# Designing a nanobody against a Streptomyces carrier domain-containing protein

The target is a carrier domain-containing protein from Streptomyces.

Target sequence: MTVHQEPRSDTERLVAEIWQEVLGIDGVGAHDNFFELGGHSLLATQVANKIDLLTDVQIDLKFFFRNPTVADLARHLLDLLREES

Starting nanobody, numbered sequentially along the chain: QVQLVQSGGGLVQAGGSLRLSCAASVRISFLNPVGWYRQAPGKQRELVADISNGGSINYADSGKGRFTISRDNAKNTVYLQMNRLKPEDTAVYYCHAKTYSRGGREAWGQGTQVTVSS

Backbone model:
């Protein structure tokens, strides 16, 4: 069981970097909780908007609120990137 | 949309050096990879060097040992230091990056001419 873990995939790294930019912090790990790091609904919207800008994928904020870790969001993003048009 | 703005380049004698710069409209760590291609007259565009968001660097054989790619995350800029330049390095050099979008959307800089005289 890992209490704190570095981002492991390119998608986890991207999400962690976006959180770091939006939250103004360093060292975001894969299992860190957005809201425990000082996030709130406005900042979550900014995260989703940045993801949309960089990936053309719009993250559902309800999903984000229910699954507020880097790993969960990165897995969801990866699944959406793999979906066929 | 991601924009890449290049600077540097020009005319230099063989054996000389140039540094190319590429400033991105987003953090360099949001791009995977970012780097440089070149295209000489009558040839296909070819990779020169790139760097992943995790820091892994890949160099093409033609510039290996003479060219160095680096980045400055604070300035959103990637650099190509080109040393011991040869006439064969004469080309238009392009900054290039991929985003994480479906299909791997690419961004290209405007291009800069590097001319190496013998």
């Amino acid at each position: 069981m890992t209490v704190h873990q570095e981002p492991r995939s390119d998608t986890e790294r991207l999400v962690a970097e976006i959180w770091q930019e939006v939250l103004g912090i360093d060292g975001v790990g894969a299992h860190d909780n957005f809201f425990e790091l000082g996030g709130h609904s406005l900042l979550a919207t900014q995260v989703a908007n940045k993801i949309d800008l960089l990936t053309d994928v719009q993250i559902d904020l309800k999903f984000f609120f229910r699954n507020p870790t880097v790993a969960d969001l990165a897995r969801h993003l990866l699944d959406l990137l793999r979906e066929e048009s | 949309q991601v924009q890449l703005v290049q600077s540097g380049g020009g005319l230099v004698q063989a054996g000389g050096s140039l540094r190319l710069s590429c400033a991105a409209s987003v953090r360099i760590s949001f791009l995977n990879p970012v780097g440089w291609y070149r295209q000489a007259p009558g040839k296909q565009r070819e990779l020169v060097a790139d760097i992943s968001n995790g820091g892994s660097i890949n160099y093409a054989d033609s510039g290996k040992g003479r060219f160095t790619i680096s980045r400055d995350n604070a300035k959103n800029t990637v650099y190509l230091q080109m040393n011991r330049l040869k006439p064969e390095d004469t080309a238009v050099y392009y900054c290039h990056a991929k985003t994480y979008s479906r299909g791997g959307r690419e961004a290209w800089g405007q291009g800069t001419q590097v001319t190496v005289s013998s």

All structures and binding outcomes here are predictions from modeled interfaces, and none is measured.

## Around the target's Leu14 and Glu17

Q: What happens when the starting nanobody takes p.Phe30Trp in CDR1 and p.Tyr100Phe in CDR3?

A: The calculation disfavors the design. In the parent sequence, Phe30 nestles among the target's Leu14, Glu17, Ile18, Glu21, Lys50 and Leu54, while Tyr100 rests against its Asp10 and Leu14. The mutant cannot be placed reliably. Tryptophan may be too bulky for that site, or the lost hydroxyl may matter; the pair does not separate these possibilities.

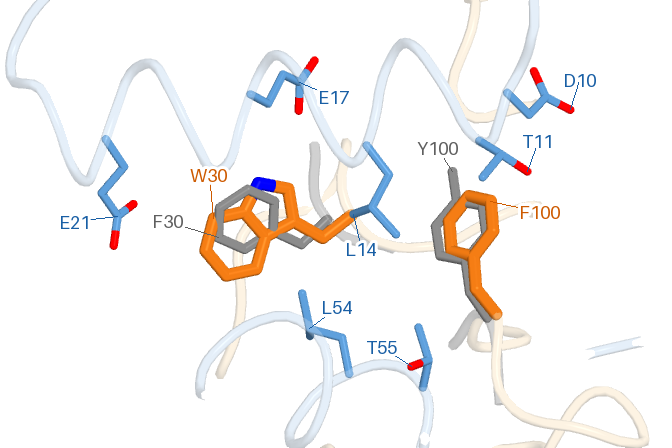
Binder mutations p.Phe30Trp and p.Tyr100Phe near the target's Asp10, Leu14, Glu21 and Leu54, with old side chains gray, new ones orange and target residues blue. These views use one predicted model apiece and draw its polar contacts as dashes; the text follows the consensus of the predictions, so the two can differ.

Q: How does p.Ser29His in CDR1 fare together with p.Asn53Glu in CDR2?

A: This design ranks lower. The parent's Ser29 hydrogen-bonds to the target's Glu17, and its Asn53 only grazes the target's Arg13. No dependable binding arrangement emerges for the mutant. Histidine might not fit where the small hydroxyl does, and glutamate adds negative charge near an acidic surface, but either could be responsible.

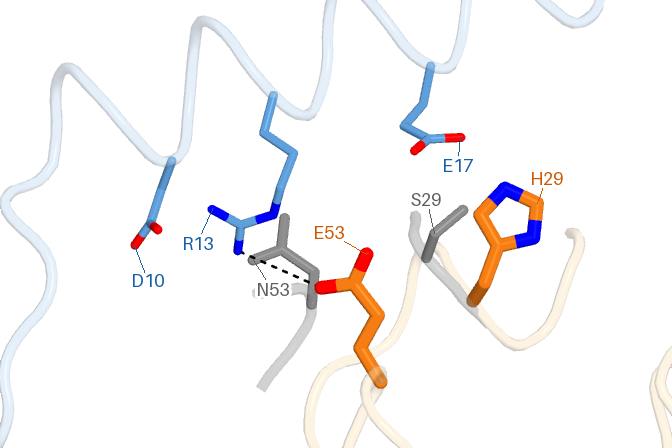
Binder mutations p.Ser29His and p.Asn53Glu with the target's Asp10, Arg13 and Glu17.

Q: What does p.Tyr100Arg do on its own?

A: The design is predicted to bind more weakly, and its position on the target is uncertain. Arginine could in principle pair with the target's Asp10, but the tyrosine it replaces also covers the target's Leu14. A charged group may be a poor neighbor for that hydrophobic surface.

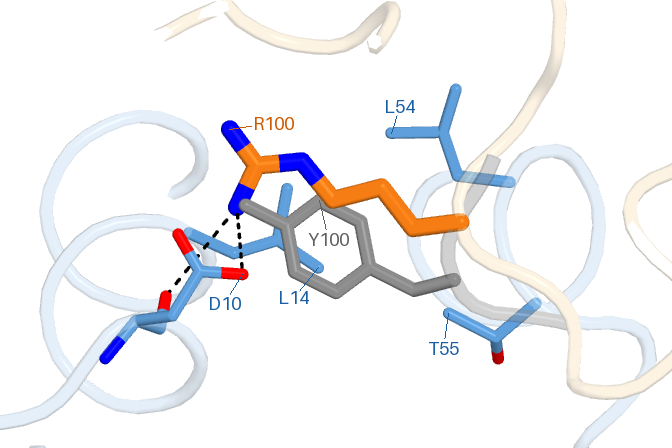
Binder mutation p.Tyr100Arg with the target's Asp10, Leu14, Leu54 and Thr55.

Q: What comes of combining p.Phe30Tyr with p.Asn53Ser?

A: The calculation favors this design, which becomes the parent sequence. Tyr30 keeps the contacts of phenylalanine and adds hydrogen bonds to the target's Glu21 and the backbone of its Glu17. Ser53 makes no lasting contact.

Elsewhere, the binder's Thr99 and Arg102 gain hydrogen bonds to the target backbone, while its Asn32 loses one to Asp10. The new hydroxyl on Tyr30 is a plausible source of the gain, though this design alone cannot show that.

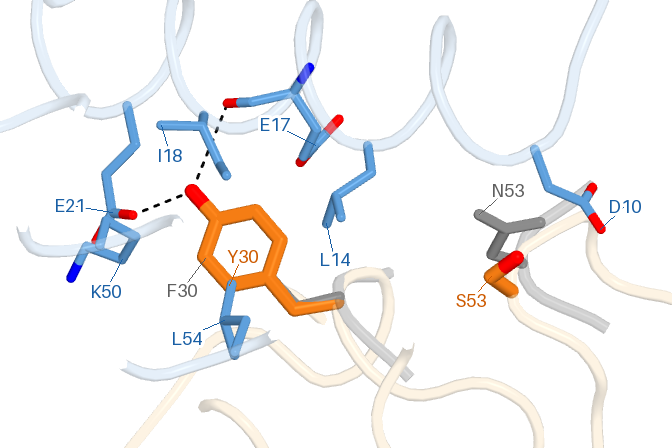
Binder mutations p.Phe30Tyr and p.Asn53Ser with the target's Leu14, Glu17, Ile18, Glu21 and Leu54.

Q: How does the calculation treat p.Arg27Tyr in CDR1?

A: It strongly disfavors the design. The parent's Arg27 lies along the target's Glu17 and Glu21 and forms a salt bridge with Glu17. Tyrosine has no positive charge to offer these acids, which may be why the model finds no convincing complex.

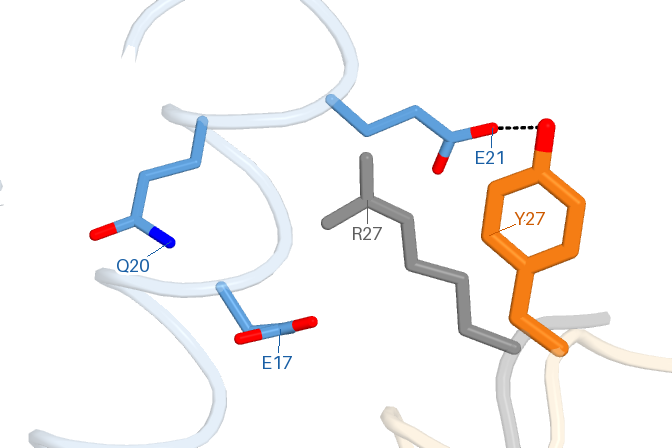
Binder mutation p.Arg27Tyr with the target's Glu17, Gln20 and Glu21.

## CDR2 and the neighboring loops

Q: What follows from p.Gly54Arg in CDR2?

A: Tighter binding is predicted, and the mutation joins the parent sequence. The binder's Gly54 has no steady partner, whereas Arg54 forms a salt bridge with the target's Asp10, hydrogen-bonds to its Ser9 and leans against its Arg13. The new contacts appear to outweigh both the nearby like charge of Arg13 and the loss of some hydrogen bonds from the binder's Thr99 and Arg102 to the target backbone.

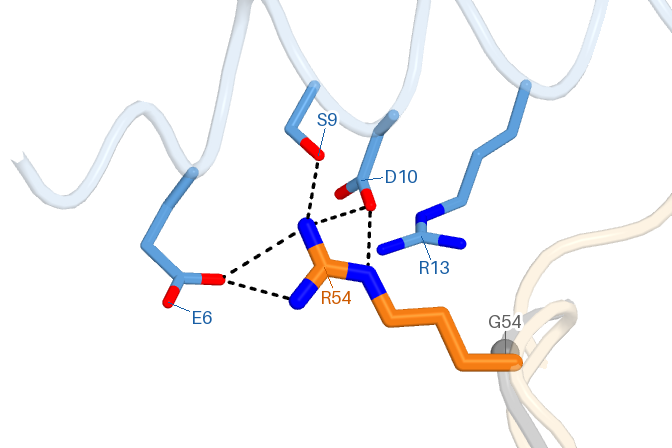
Binder mutation p.Gly54Arg with the target's Ser9, Asp10 and Arg13.

Q: Where does p.Arg27Tyr rank when paired with p.Ser101Gly in CDR3?

A: It ranks far lower, with no trustworthy placement. Besides giving up the salt bridge to the target's Glu17, the design removes the serine side chain that sits against the target's Thr55 and Asp56. Since p.Arg27Tyr causes a large drop by itself, little can be concluded about glycine.

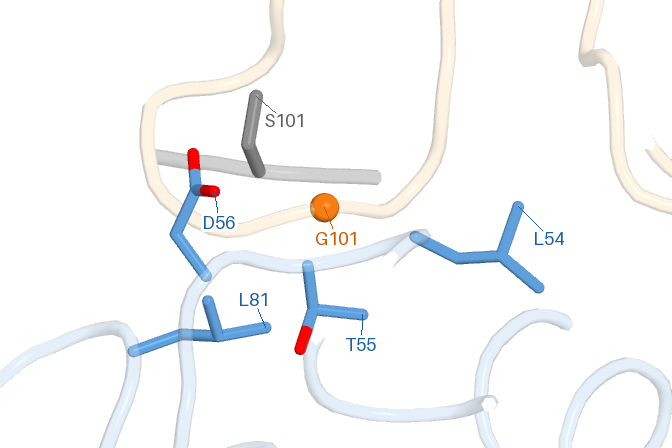
Binder mutation p.Ser101Gly, laid onto the earlier design's pose, with the target's Leu54, Thr55, Asp56 and Leu81.

## CDR1 at Glu17 and Glu21, with CDR3 alongside

Q: What is the effect of p.Tyr30Phe, which restores the starting residue?

A: The design is predicted to bind more weakly. Phe30 occupies much the same site but cannot hydrogen-bond to the target's Glu21. The binder's Arg27 gains a salt bridge to that glutamate, and its Arg102 loses a bond to the backbone of the target's Glu83. Because Ser53 stays in place, this comparison supports a contribution from the tyrosine hydroxyl itself.

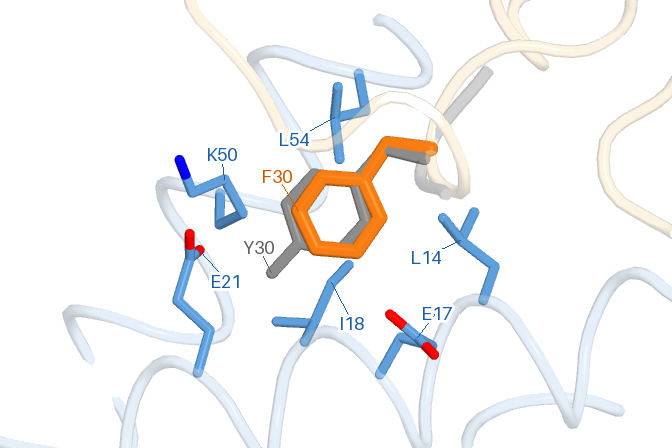
Binder mutation p.Tyr30Phe with the target's Leu14, Glu17, Ile18, Glu21, Lys50 and Leu54.

Q: How do p.Arg27Lys and p.Tyr30Ala perform together?

A: The calculation disfavors them heavily and cannot settle on a complex. Lysine keeps the charge that pairs with the target's Glu17, though with less reach and a different shape. Alanine removes the ring that covers the target's Leu14, Ile18 and Leu54. With both changed, it remains open whether lysine alone would serve.

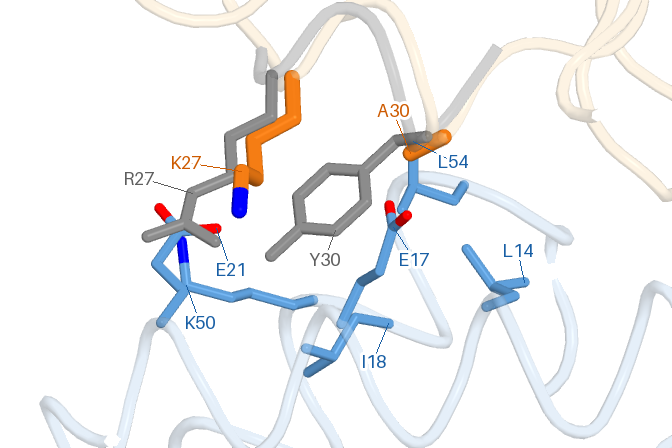
Binder mutations p.Arg27Lys and p.Tyr30Ala with the target's Leu14, Glu17, Ile18, Glu21 and Leu54.

Q: What about p.Arg27Val with p.Arg102Ile in CDR3?

A: Much weaker binding is predicted, and the binder's placement is unresolved. Neither hydrophobic side chain can make the polar contacts of the arginine it replaces: Arg27 pairs with the target's Glu17, and Arg102 hydrogen-bonds to the backbone of its Leu80, Leu81 and Glu83. The loss of Arg27 could be enough, although it is not isolated here.

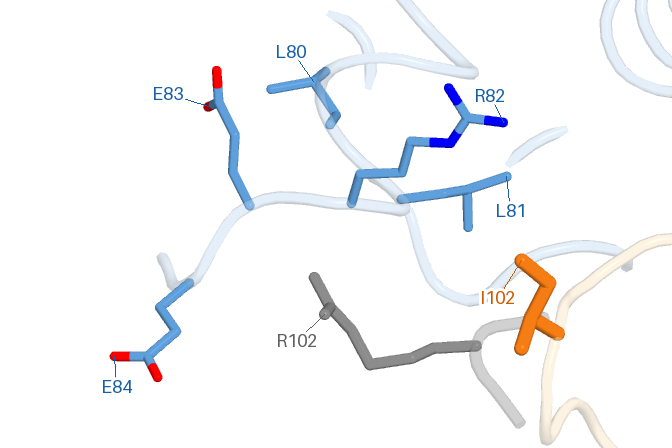
Binder mutation p.Arg102Ile, laid onto the earlier design's pose, with the target's Leu80 through Glu84.

Q: How does a design with p.Tyr30Lys and the CDR3 mutation p.Arg105Thr compare?

A: It ranks far below the parent sequence and has no reliable bound position. Lysine might complement the target's glutamates, but it lacks a flat ring to cover the hydrophobic residues beside them. Threonine cannot keep the salt bridge from the binder's Arg105 to the target's Asp56. Either loss, or both, could explain the drop.

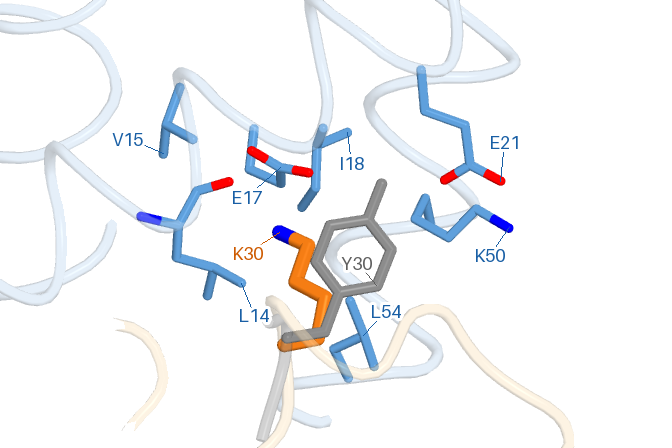
Binder mutation p.Tyr30Lys, laid onto the earlier design's pose, with the target's Leu14, Glu17, Ile18, Glu21 and Leu54.

Q: What results from p.Ser29Thr plus p.Arg102Ala?

A: The ranking is essentially unchanged, and the parent sequence is kept. Thr29 preserves the hydrogen bond to the target's Glu17. Ala102 gives up the arginine's bonds to the target backbone and instead touches the terminal Glu84 and Ser85. Unless the two mutations offset each other, those bonds contribute little, perhaps because the chain end is mobile.

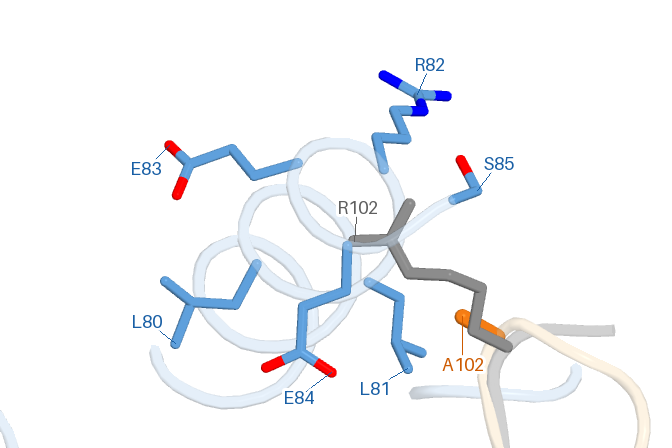
Binder mutation p.Arg102Ala with the target's Leu80 through Ser85.

Q: What does the calculation make of p.Tyr30His?

A: The design is strongly disfavored, and no clear binding mode appears. Histidine is aromatic and can form hydrogen bonds, but it is shorter and more polar than tyrosine. It probably cannot both cover the target's Leu14, Ile18 and Leu54 and reach its Glu21.

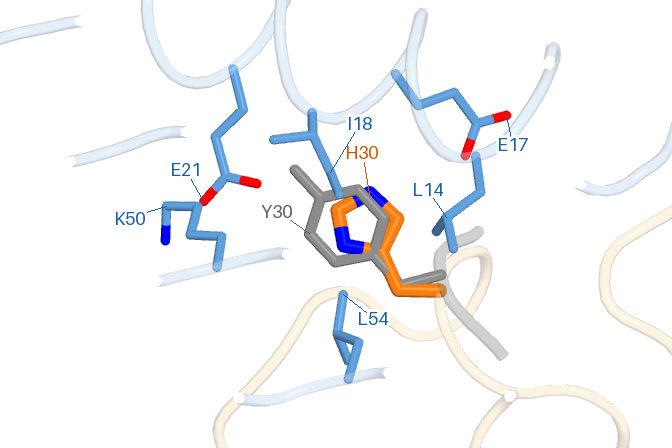
Binder mutation p.Tyr30His with the target's Leu14, Glu17, Ile18, Glu21 and Leu54.

Q: And what of p.Arg27His?

A: This design is predicted to bind far more weakly, again without a credible placement. Histidine is shorter than arginine and mostly uncharged at neutral pH, so it is unlikely to sustain the salt bridge to the target's Glu17. Together with p.Arg27Tyr, it suggests that a polar ring cannot replace a long, positive side chain here.

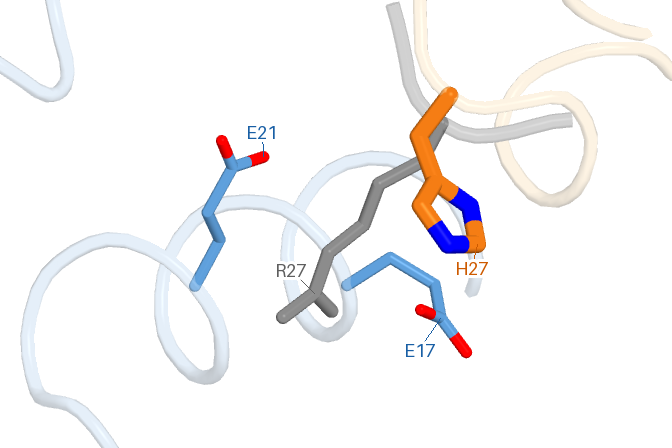
Binder mutation p.Arg27His with the target's Glu17 and Glu21.

## CDR3 near the target's Leu14 and Leu54

Q: How does the design respond to p.Tyr100Pro?

A: It ranks higher and becomes the parent sequence. Tyr100 lies against the target's Asp10 and Leu14, whereas Pro100 tucks against its Leu14 and Leu54. The binder's Thr99 also regains a hydrogen bond to the backbone of the target's Leu54. A compact, nonpolar ring seems to suit these leucines, and proline's rigidity may help hold the loop in position.

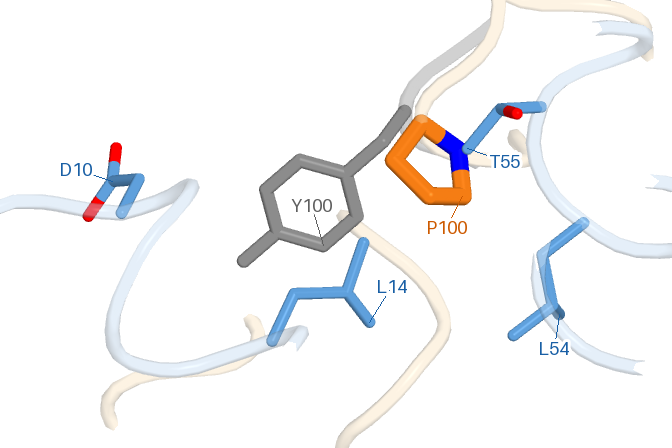
Binder mutation p.Tyr100Pro with the target's Asp10, Leu14, Leu54 and Thr55.

Q: What happens with p.Ile57Thr in CDR2 and p.Pro100Trp?

A: The calculation strongly disfavors the pair. Neither isoleucine nor threonine at binder position 57 steadily contacts the target. Trp100 spreads over the target's Asp10, Thr11, Leu14 and Thr55 and makes a backbone-to-backbone hydrogen bond with its Leu54, so the contacts do not explain the drop. Losing proline's rigidity or disturbing CDR2 could each play a part.

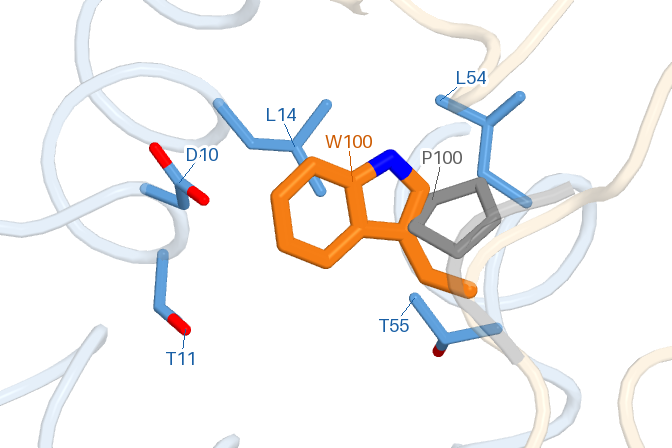
Binder mutation p.Pro100Trp with the target's Asp10, Thr11, Leu14, Leu54 and Thr55.

## The interface as a whole

The best design carries p.Phe30Tyr, p.Asn53Ser, p.Gly54Arg and p.Tyr100Pro. It ranks far higher than the starting nanobody, and its predicted interface is moderately confident.

Final sequence: QVQLVQSGGGLVQAGGSLRLSCAASVRISYLNPVGWYRQAPGKQRELVADISSRGSINYADSGKGRFTISRDNAKNTVYLQMNRLKPEDTAVYYCHAKTPSRGGREAWGQGTQVTVSS

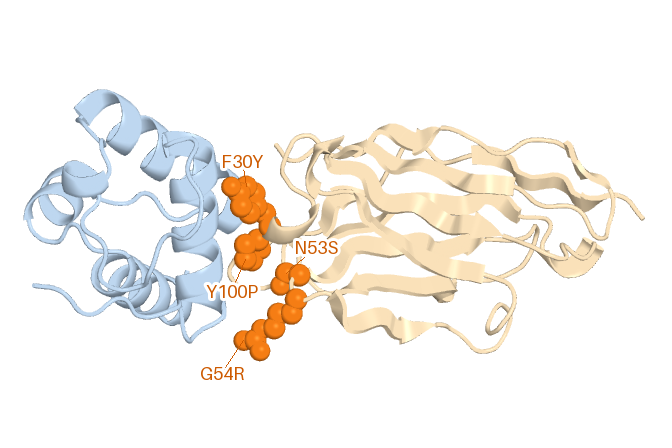
The whole final complex, with the target pale blue, the binder pale orange and side chains that differ from the start as orange spheres.

The predictions favor a binder that covers the target's hydrophobic Leu14, Ile18 and Leu54 while pairing with the acids around them. At binder position 30, tyrosine does this best of the residues tried, supplying a ring for that patch and a hydroxyl for Glu21. Arginine is favored at binder position 27, facing Glu17, and at binder position 54, facing Asp10. At position 100, the preference is for compact, rigid proline against the target's leucines.

In support, a small hydroxyl side chain at binder position 29 bonds to the target's Glu17, and the binder's Arg105 pairs with Asp56, though neither is tested alone. The binder's Arg102 appears dispensable. The predictions advise against tyrosine or histidine at position 27, phenylalanine or histidine in place of Tyr30, and arginine at position 100. Designs with tryptophan, alanine or lysine at position 30, or tryptophan at position 100, also rank lower, but each carries a second mutation that may share the cause.